Designing a minibinder for archaeal elongation factor 1-beta

Target, elongation factor 1-beta from Archaea: MAEVIITFKVMPEDIEVDLNKLEKEVKEFLNKHGEVGKTEREKIAFGLEAVVMIFVMDESKGSTDFIEDNIRNIDGVQSVEVTDVRRAIG

Starting binder, the initial working design: SRKERLVEELIRLAKGFSARRLRKVLFAMIGEAFKNEPGVSDRVVRLLRRIIRGMSRRELVELVEKELREVPERFLERFLVAAMQIQ

The predicted pose of the binder on its target:
Amino acid sequence: MAEVIITFKVMPEDIEVDLNKLEKEVKEFLNKHGEVGKTEREKIAFGLEAVVMIFVMDESKGSTDFIEDNIRNIDGVQSVEVTDVRRAIG
Amino acid sequence: SRKERLVEELIRLAKGFSARRLRKVLFAMIGEAFKNEPGVSDRVVRLLRRIIRGMSRRELVELVEKELREVPERFLERFLVAAMQIQ
Repeated sequence: MAEVIITFKVMPEDIEVDLNKLEKEVKEFLNKHGEVGKTEREKIAFGLEAVVMIFVMDESKGSTDFIEDNIRNIDGVQSVEVTDVRRAIG
Repeated sequence: SRKERLVEELIRLAKGFSARRLRKVLFAMIGEAFKNEPGVSDRVVRLLRRIIRGMSRRELVELVEKELREVPERFLERFLVAAMQIQ
């Protein structure tokens, strides 16, 4: 069984976006397709933060494109970026 | 730490800056923070600039202080350099 570990960086549309709600909605979607591990906030400046999530999925499920597209369509999301992809060996 | 000492020294100096100079410092800090963040909306940048233009000198000092103390370490040196170069 081979797993892929993907790091998503989700940027909100606005400083006033409820990041707790945004995180919850993204997690809810991601948990349908794998397991959300660590989540954290990346401070940028002036009250703007990104939500960073580590996500584990089965390599056989293929590309993350549909995941990114779905996250991008969640209300309050400005952008989503895959910042790291690693294979779990073991 | 050495960086914490530099932050406190800049804050002490900034308390003597004019409102005009403080706004320039803050605009420079915004530029540094977001120049490599393509996901940040132009609307956010415009809103921050509008808010800063409407702030009193006291509010500007407080904002500089807050941001310098809270900025992630990866930005801190660039913030300090940008702030020190404003005339």

All structures and binding outcomes here are computed predictions, not laboratory measurements.

Problem 1. The binder takes A to I at position 33 and E to M at position 67. Where does its predicted binding stand relative to the working design?

Solution. Behind it. In helix 4, binder E67 lies against target F46 and hydrogen bonds to its backbone, while binder A33 in helix 2 grazes target I44 and A45. Methionine cannot supply the same polar contact, but the variant has no reliable pose, and neither substitution can be blamed alone.

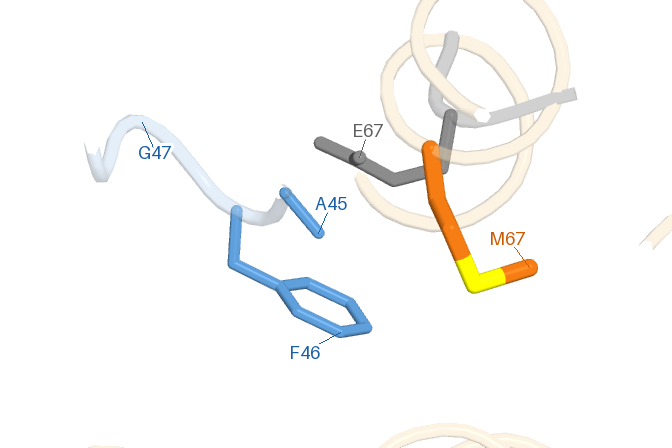
E to M at position 67 near target A45, F46 and G47, with the old side chain gray, the new one orange and target residues blue. The close-ups each come from a single predicted structure, whose polar contacts are dashed; the text goes by what most predictions agree on, which may be fewer bonds.

Problem 2. Do G to H at position 39 and F to W at position 79 hurt predicted binding?

Solution. Yes, it suffers. The binder's loop residue G39 skims target M11, Q78 and S79, and its F79 in helix 5 brushes target A45. Added bulk may crowd these edges, although the variant's placement is too uncertain to tell.

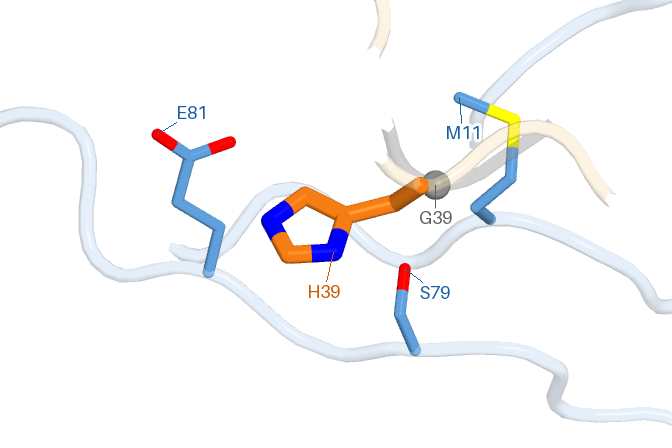
G to H at position 39, with target M11, S79 and E81.

Problem 3. With L to W at position 26 and R to Y at position 43, is the binder expected to bind less or more avidly?

Solution. Less avidly. Binder L26 in helix 2 rests on target F46, and binder R43 in helix 3 forms a salt bridge with target D14. The new contacts are unresolved, but tyrosine lacks the charge for that bridge, and tryptophan may be oversized.

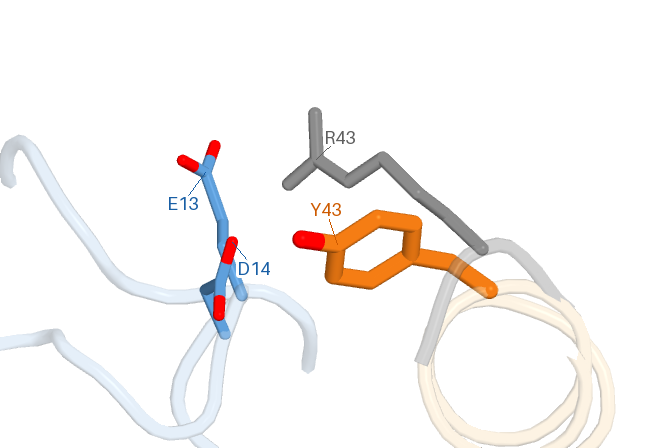
R to Y at position 43, overlaid on the working design's pose, with target E13 and D14.

Problem 4. Where do G to E at position 39 and E to K at position 67 leave modelled binding?

Solution. Behind the working design. One substitution adds an acid near target M11, and the other reverses the charge beside the backbone of target F46. Either could disturb the fit, and no dependable pose distinguishes them.

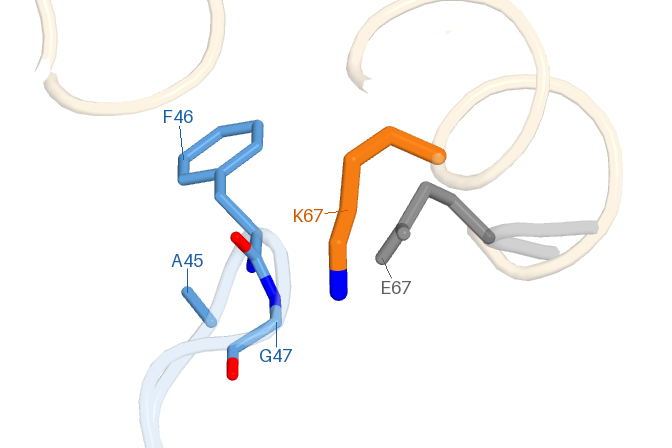
E to K at position 67, with target A45, F46 and G47.

Problem 5. Are L to Y at position 63 and E to I at position 67 predicted to harm binding?

Solution. Yes. Both original residues reach from binder helix 4 to target F46. The variant cannot be placed with confidence, but tyrosine may crowd that ring, and isoleucine's side chain cannot hydrogen bond.

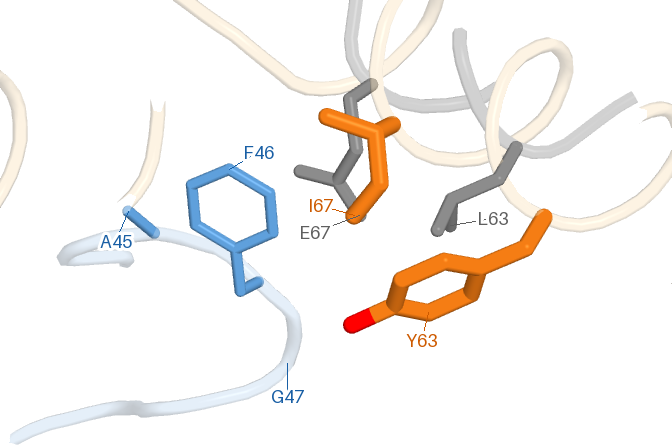
L to Y at position 63 and E to I at position 67, with target A45, F46 and G47.

Problem 6. This step combines E to Q at position 4, I to V at position 30 and N to D at position 36. Is computed binding less or more avid?

Solution. About equally avid, so the working design stays. Binder E4 in helix 1 and N36 in a loop make no lasting target contact, while binder I30 in helix 2 touches target F46. Valine may preserve that hydrophobic contact, though no trustworthy pose confirms it.

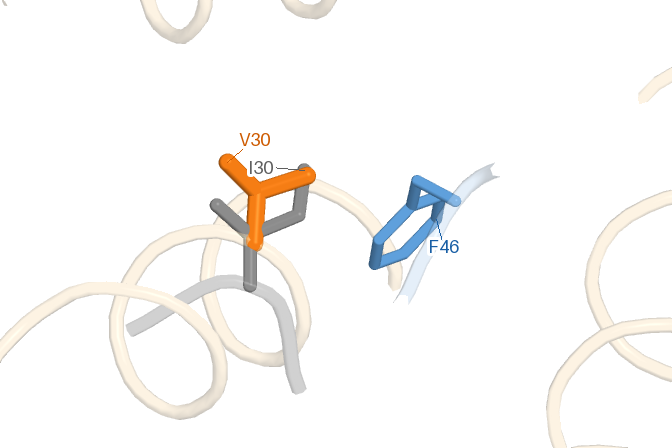
I to V at position 30, with target F46.

Problem 7. How does predicted binding compare after F to V at position 34, L to R at position 48 and E to D at position 67?

Solution. It falls behind. Binder F34 in helix 2 covers target I44 and L48, while the binder's own L48 in helix 3 joins E67 against target F46. The new arrangement is uncertain. Lost hydrophobic surface, a charge beside the ring and aspartate's shorter reach are all possible causes.

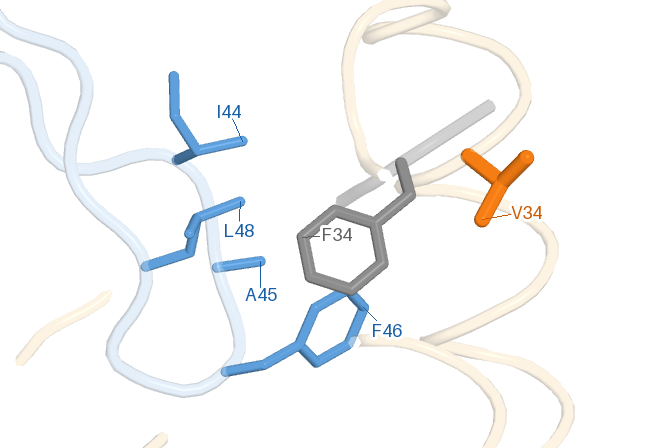
F to V at position 34, with target I44, A45, F46 and L48.

Problem 8. Do R to K at position 74, V to I at position 81 and A to Y at position 82 hurt modelled binding?

Solution. Yes, it weakens. The binder's loop residue R74 pairs with target E42 and hydrogen bonds to the backbone of target K43. The other two positions, in helix 5, have no stable target contact. Lysine keeps the charge but may not manage both of arginine's interactions, a guess without a reliable pose to support it.

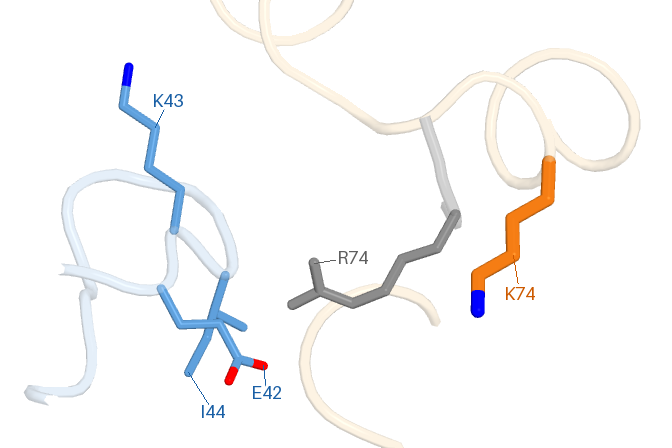
R to K at position 74, overlaid on the working design's pose, with target E42, K43 and I44.

Problem 9. Given M to I at position 29 and G to L at position 39, is binding expected to be less or more avid?

Solution. Less avid, so the starting sequence remains the working design. Binder M29 in helix 2 leans on target F46, and G39 lies close to the target surface. Branched side chains may fit these places poorly, but their contacts cannot be established.

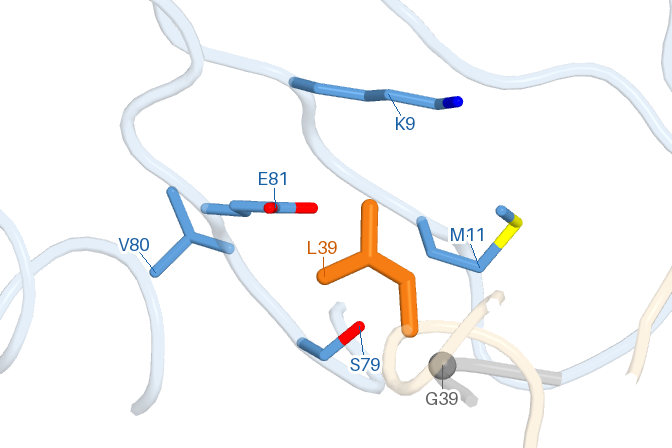
G to L at position 39, with target K9, M11, S79, V80 and E81.

Problem 10. Where do L to H at position 47, V to H at position 71 and Q to N at position 87 leave predicted binding?

Solution. Far ahead, and all three enter the working design. None of the old residues holds a target contact. Now binder H47 in helix 3 hydrogen bonds to target D14 and lies against D14 and I15, while H71 in a binder loop meets target K43 and A45. Binder N87 remains unengaged. Elsewhere, binder A33 reaches target F46, binder V44 reaches target L48, and binder G39 gains a backbone hydrogen bond to target S79. The histidines, offering both flat rings and polar atoms, plausibly widen the interface, though neither is tested alone.

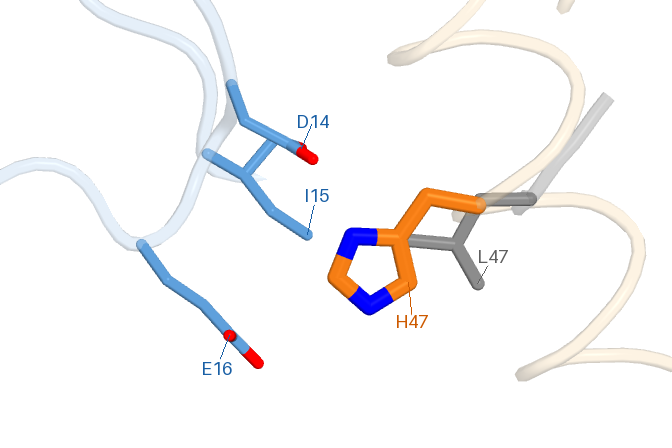
L to H at position 47, with target D14, I15 and E16.

Problem 11. Do G to S at position 54 and E to N at position 67 hurt computed binding?

Solution. Yes, and both are dropped. Binder N67 still touches target F46 but lacks E67's hydrogen bond to its backbone. Position 54 in helix 3 stays off the interface. Binder G39 also loses its bond to target S79, and binder H71 its contact with target A45, which may add to the decline.

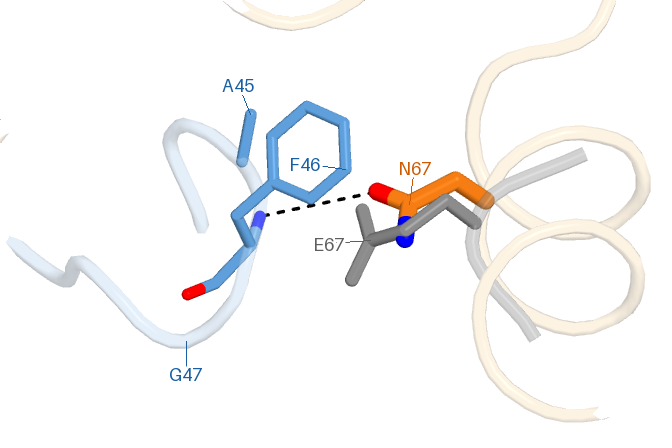
E to N at position 67, with target A45, F46 and G47.

Problem 12. With E to N at position 67 and L to S at position 76, is the binder predicted to bind less or more avidly?

Solution. Far more avidly, and both join the working design. Here binder N67 keeps both the packing and the backbone hydrogen bond with target F46. Binder S41 gains a bond to the backbone of target E13, binder H71 reaches target I44, and binder R74 recovers a salt bridge with target E42 lost in step 10. Binder G39 lets go of target S79, and binder F75 of target A45 and F46. Loop position 76 has no steady target contact before or after, so serine may act through the loop's shape. Since step 11 also has N67, asparagine alone cannot take the credit.

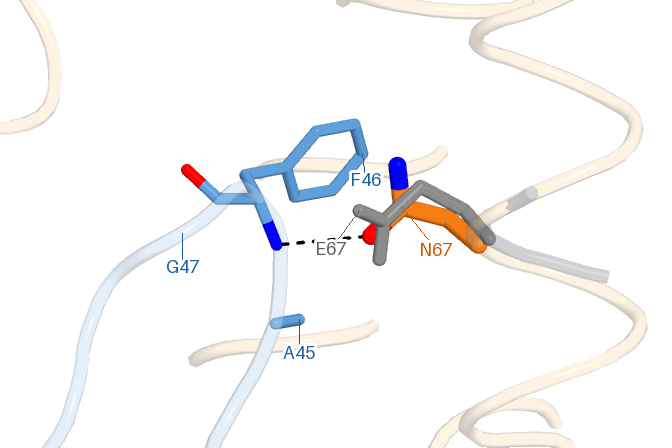
E to N at position 67, with target A45, F46 and G47.

Problem 13. How does modelled binding stand after G to A at position 39 and N to S at position 67?

Solution. Behind the working design. Binder A39 gains contact with target M11, but S67, perhaps too short, touches target F46 without bonding to its backbone. Binder L26 also slips off target F46, and binder H71 off target I44.

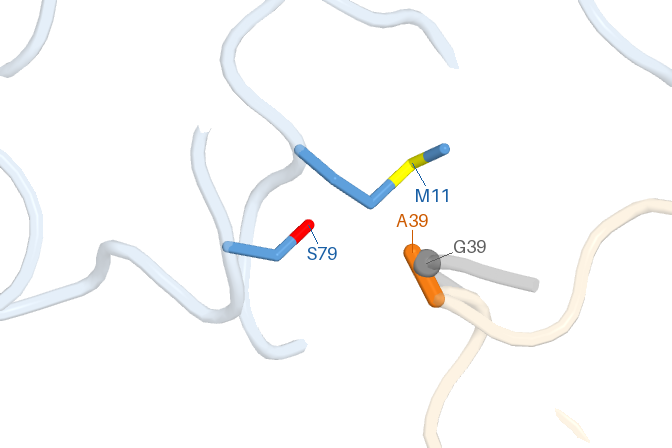
G to A at position 39, with target M11 and S79.

Problem 14. Are F to I at position 34 and L to K at position 48 expected to harm binding?

Solution. Yes, severely. Binder F34 spans target I44, A45, F46 and L48, whereas isoleucine only grazes I44. Binder K48 keeps leucine's contact with target F46, bonds to its backbone and reaches target I15. These gains apparently cannot offset the lost aromatic surface, or the possible cost of a charge among hydrophobic residues.

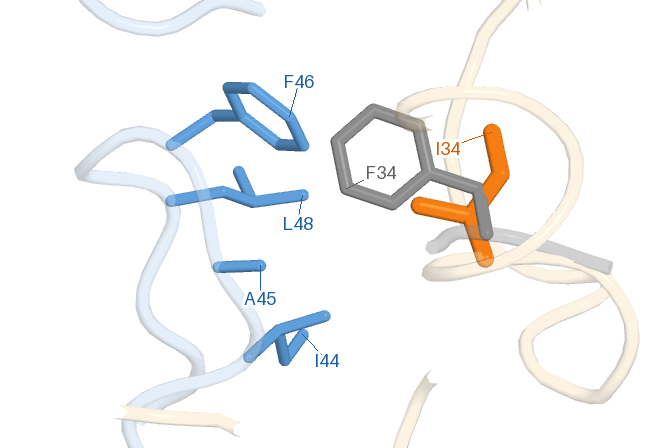
F to I at position 34, with target I44, A45, F46 and L48.

Problem 15. Do H to N at position 47 and R to Y at position 74 make predicted binding less or more avid?

Solution. Much less avid. Binder N47 hydrogen bonds to target D14 and E16 but loses histidine's packing along D14, I15 and E16. Binder Y74 still touches target I44, without arginine's bond to its backbone or salt bridge to target E42. Binder V40 also leaves target M11. Both ring packing and charge pairing may matter.

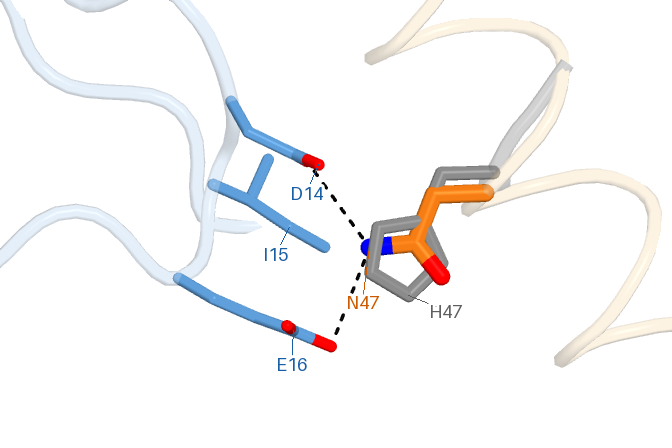
H to N at position 47, with target D14, I15 and E16.

Problem 16. Where do A to S at position 14 and R to K at position 58 leave computed binding?

Solution. Roughly level with the working design, which is retained. These binder positions, in helices 1 and 4, engage the target neither before nor after, which probably explains why mild substitutions matter little.

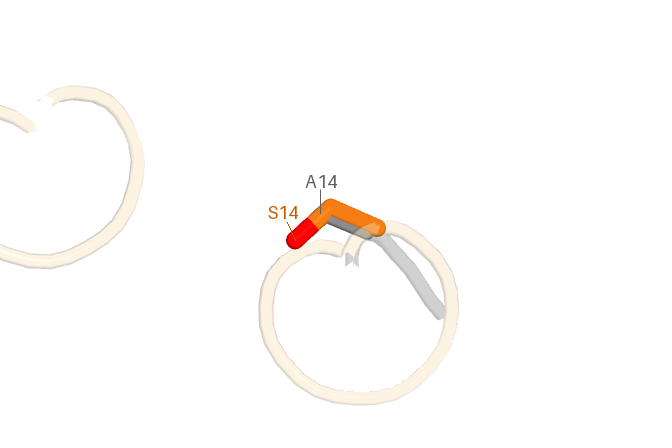
A to S at position 14, with no target residue near enough to draw.

Problem 17. Do L to I at position 26, N to M at position 67 and H to L at position 71 hurt predicted binding?

Solution. Yes, greatly. Binder I26 loses target F46, binder L71 loses target K43, I44 and A45, and binder M67 touches F46 without the hydrogen bond. Binder M29 and L63 also withdraw from target F46, and binder V40 from target M11, suggesting that the whole pocket loosens.

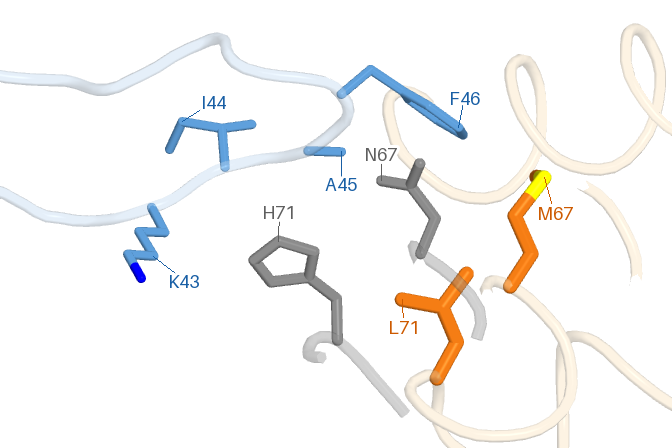
H to L at position 71 and N to M at position 67, with target K43, I44, A45 and F46.

Problem 18. With I to L at position 30 and A to I at position 33, is the binder expected to bind less or more avidly?

Solution. Far less avidly. Both positions still touch target F46, and binder I33 adds target A45. Binder L48 and R74 gain contacts too, while binder F34, R43 and V44 lose packing against target A45, D14 and L48, respectively. These exchanges do not clearly explain so large a drop, though a snug pocket may be distorted.

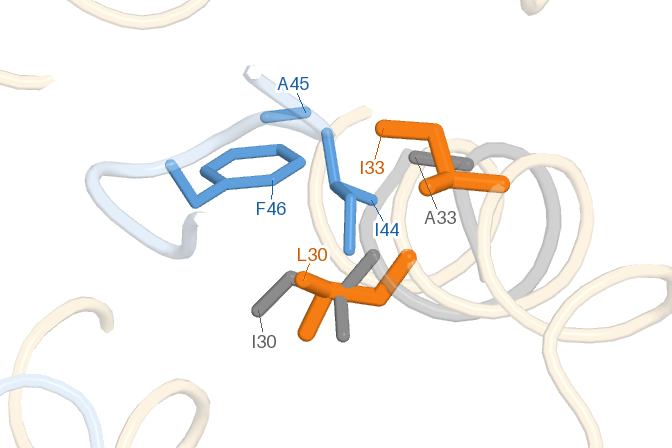
A to I at position 33 and I to L at position 30, with target I44, A45 and F46.

The best design comes from step 12. It carries H47, N67, H71, S76 and N87, has a confidently modelled interface, and is predicted to bind far better than the start.

Final sequence: SRKERLVEELIRLAKGFSARRLRKVLFAMIGEAFKNEPGVSDRVVRHLRRIIRGMSRRELVELVEKNLREHPERFSERFLVAAMQIN

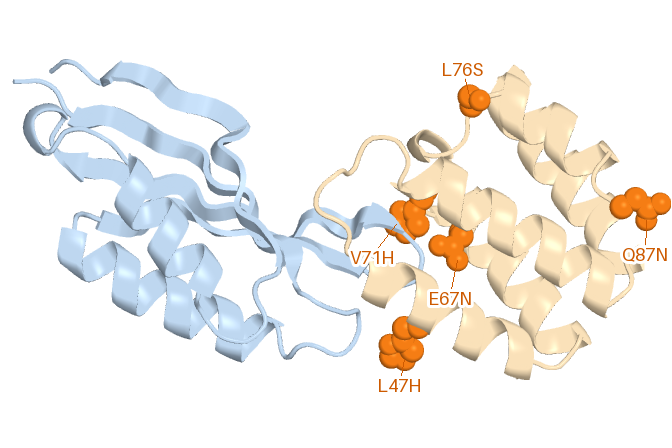
The final complex, with the target pale blue, the binder pale orange and side chains that differ from the start as orange spheres.

The predictions favor a hydrophobic pocket around target F46, built from binder L26, M29, I30, a small A33, L48 and L63, with aromatic F34 also covering target I44, A45 and L48. Binder position 67 appears to need a polar side chain that reaches the backbone of target F46, as asparagine does in the design with S76.

Around that pocket, the favored design places histidine at position 47 against target D14 to E16, and at position 71 against target K43 to A45. Binder E37, R43 and R74 pair with the opposite charges of target K9, E13 and E42, respectively. Since the substitutions come in groups, the cautions are tentative: avoid reshaping or charging the pocket, removing the ring at position 34, replacing glycine at position 39, or giving up the histidine contacts, salt bridges and hydrogen bond at position 67.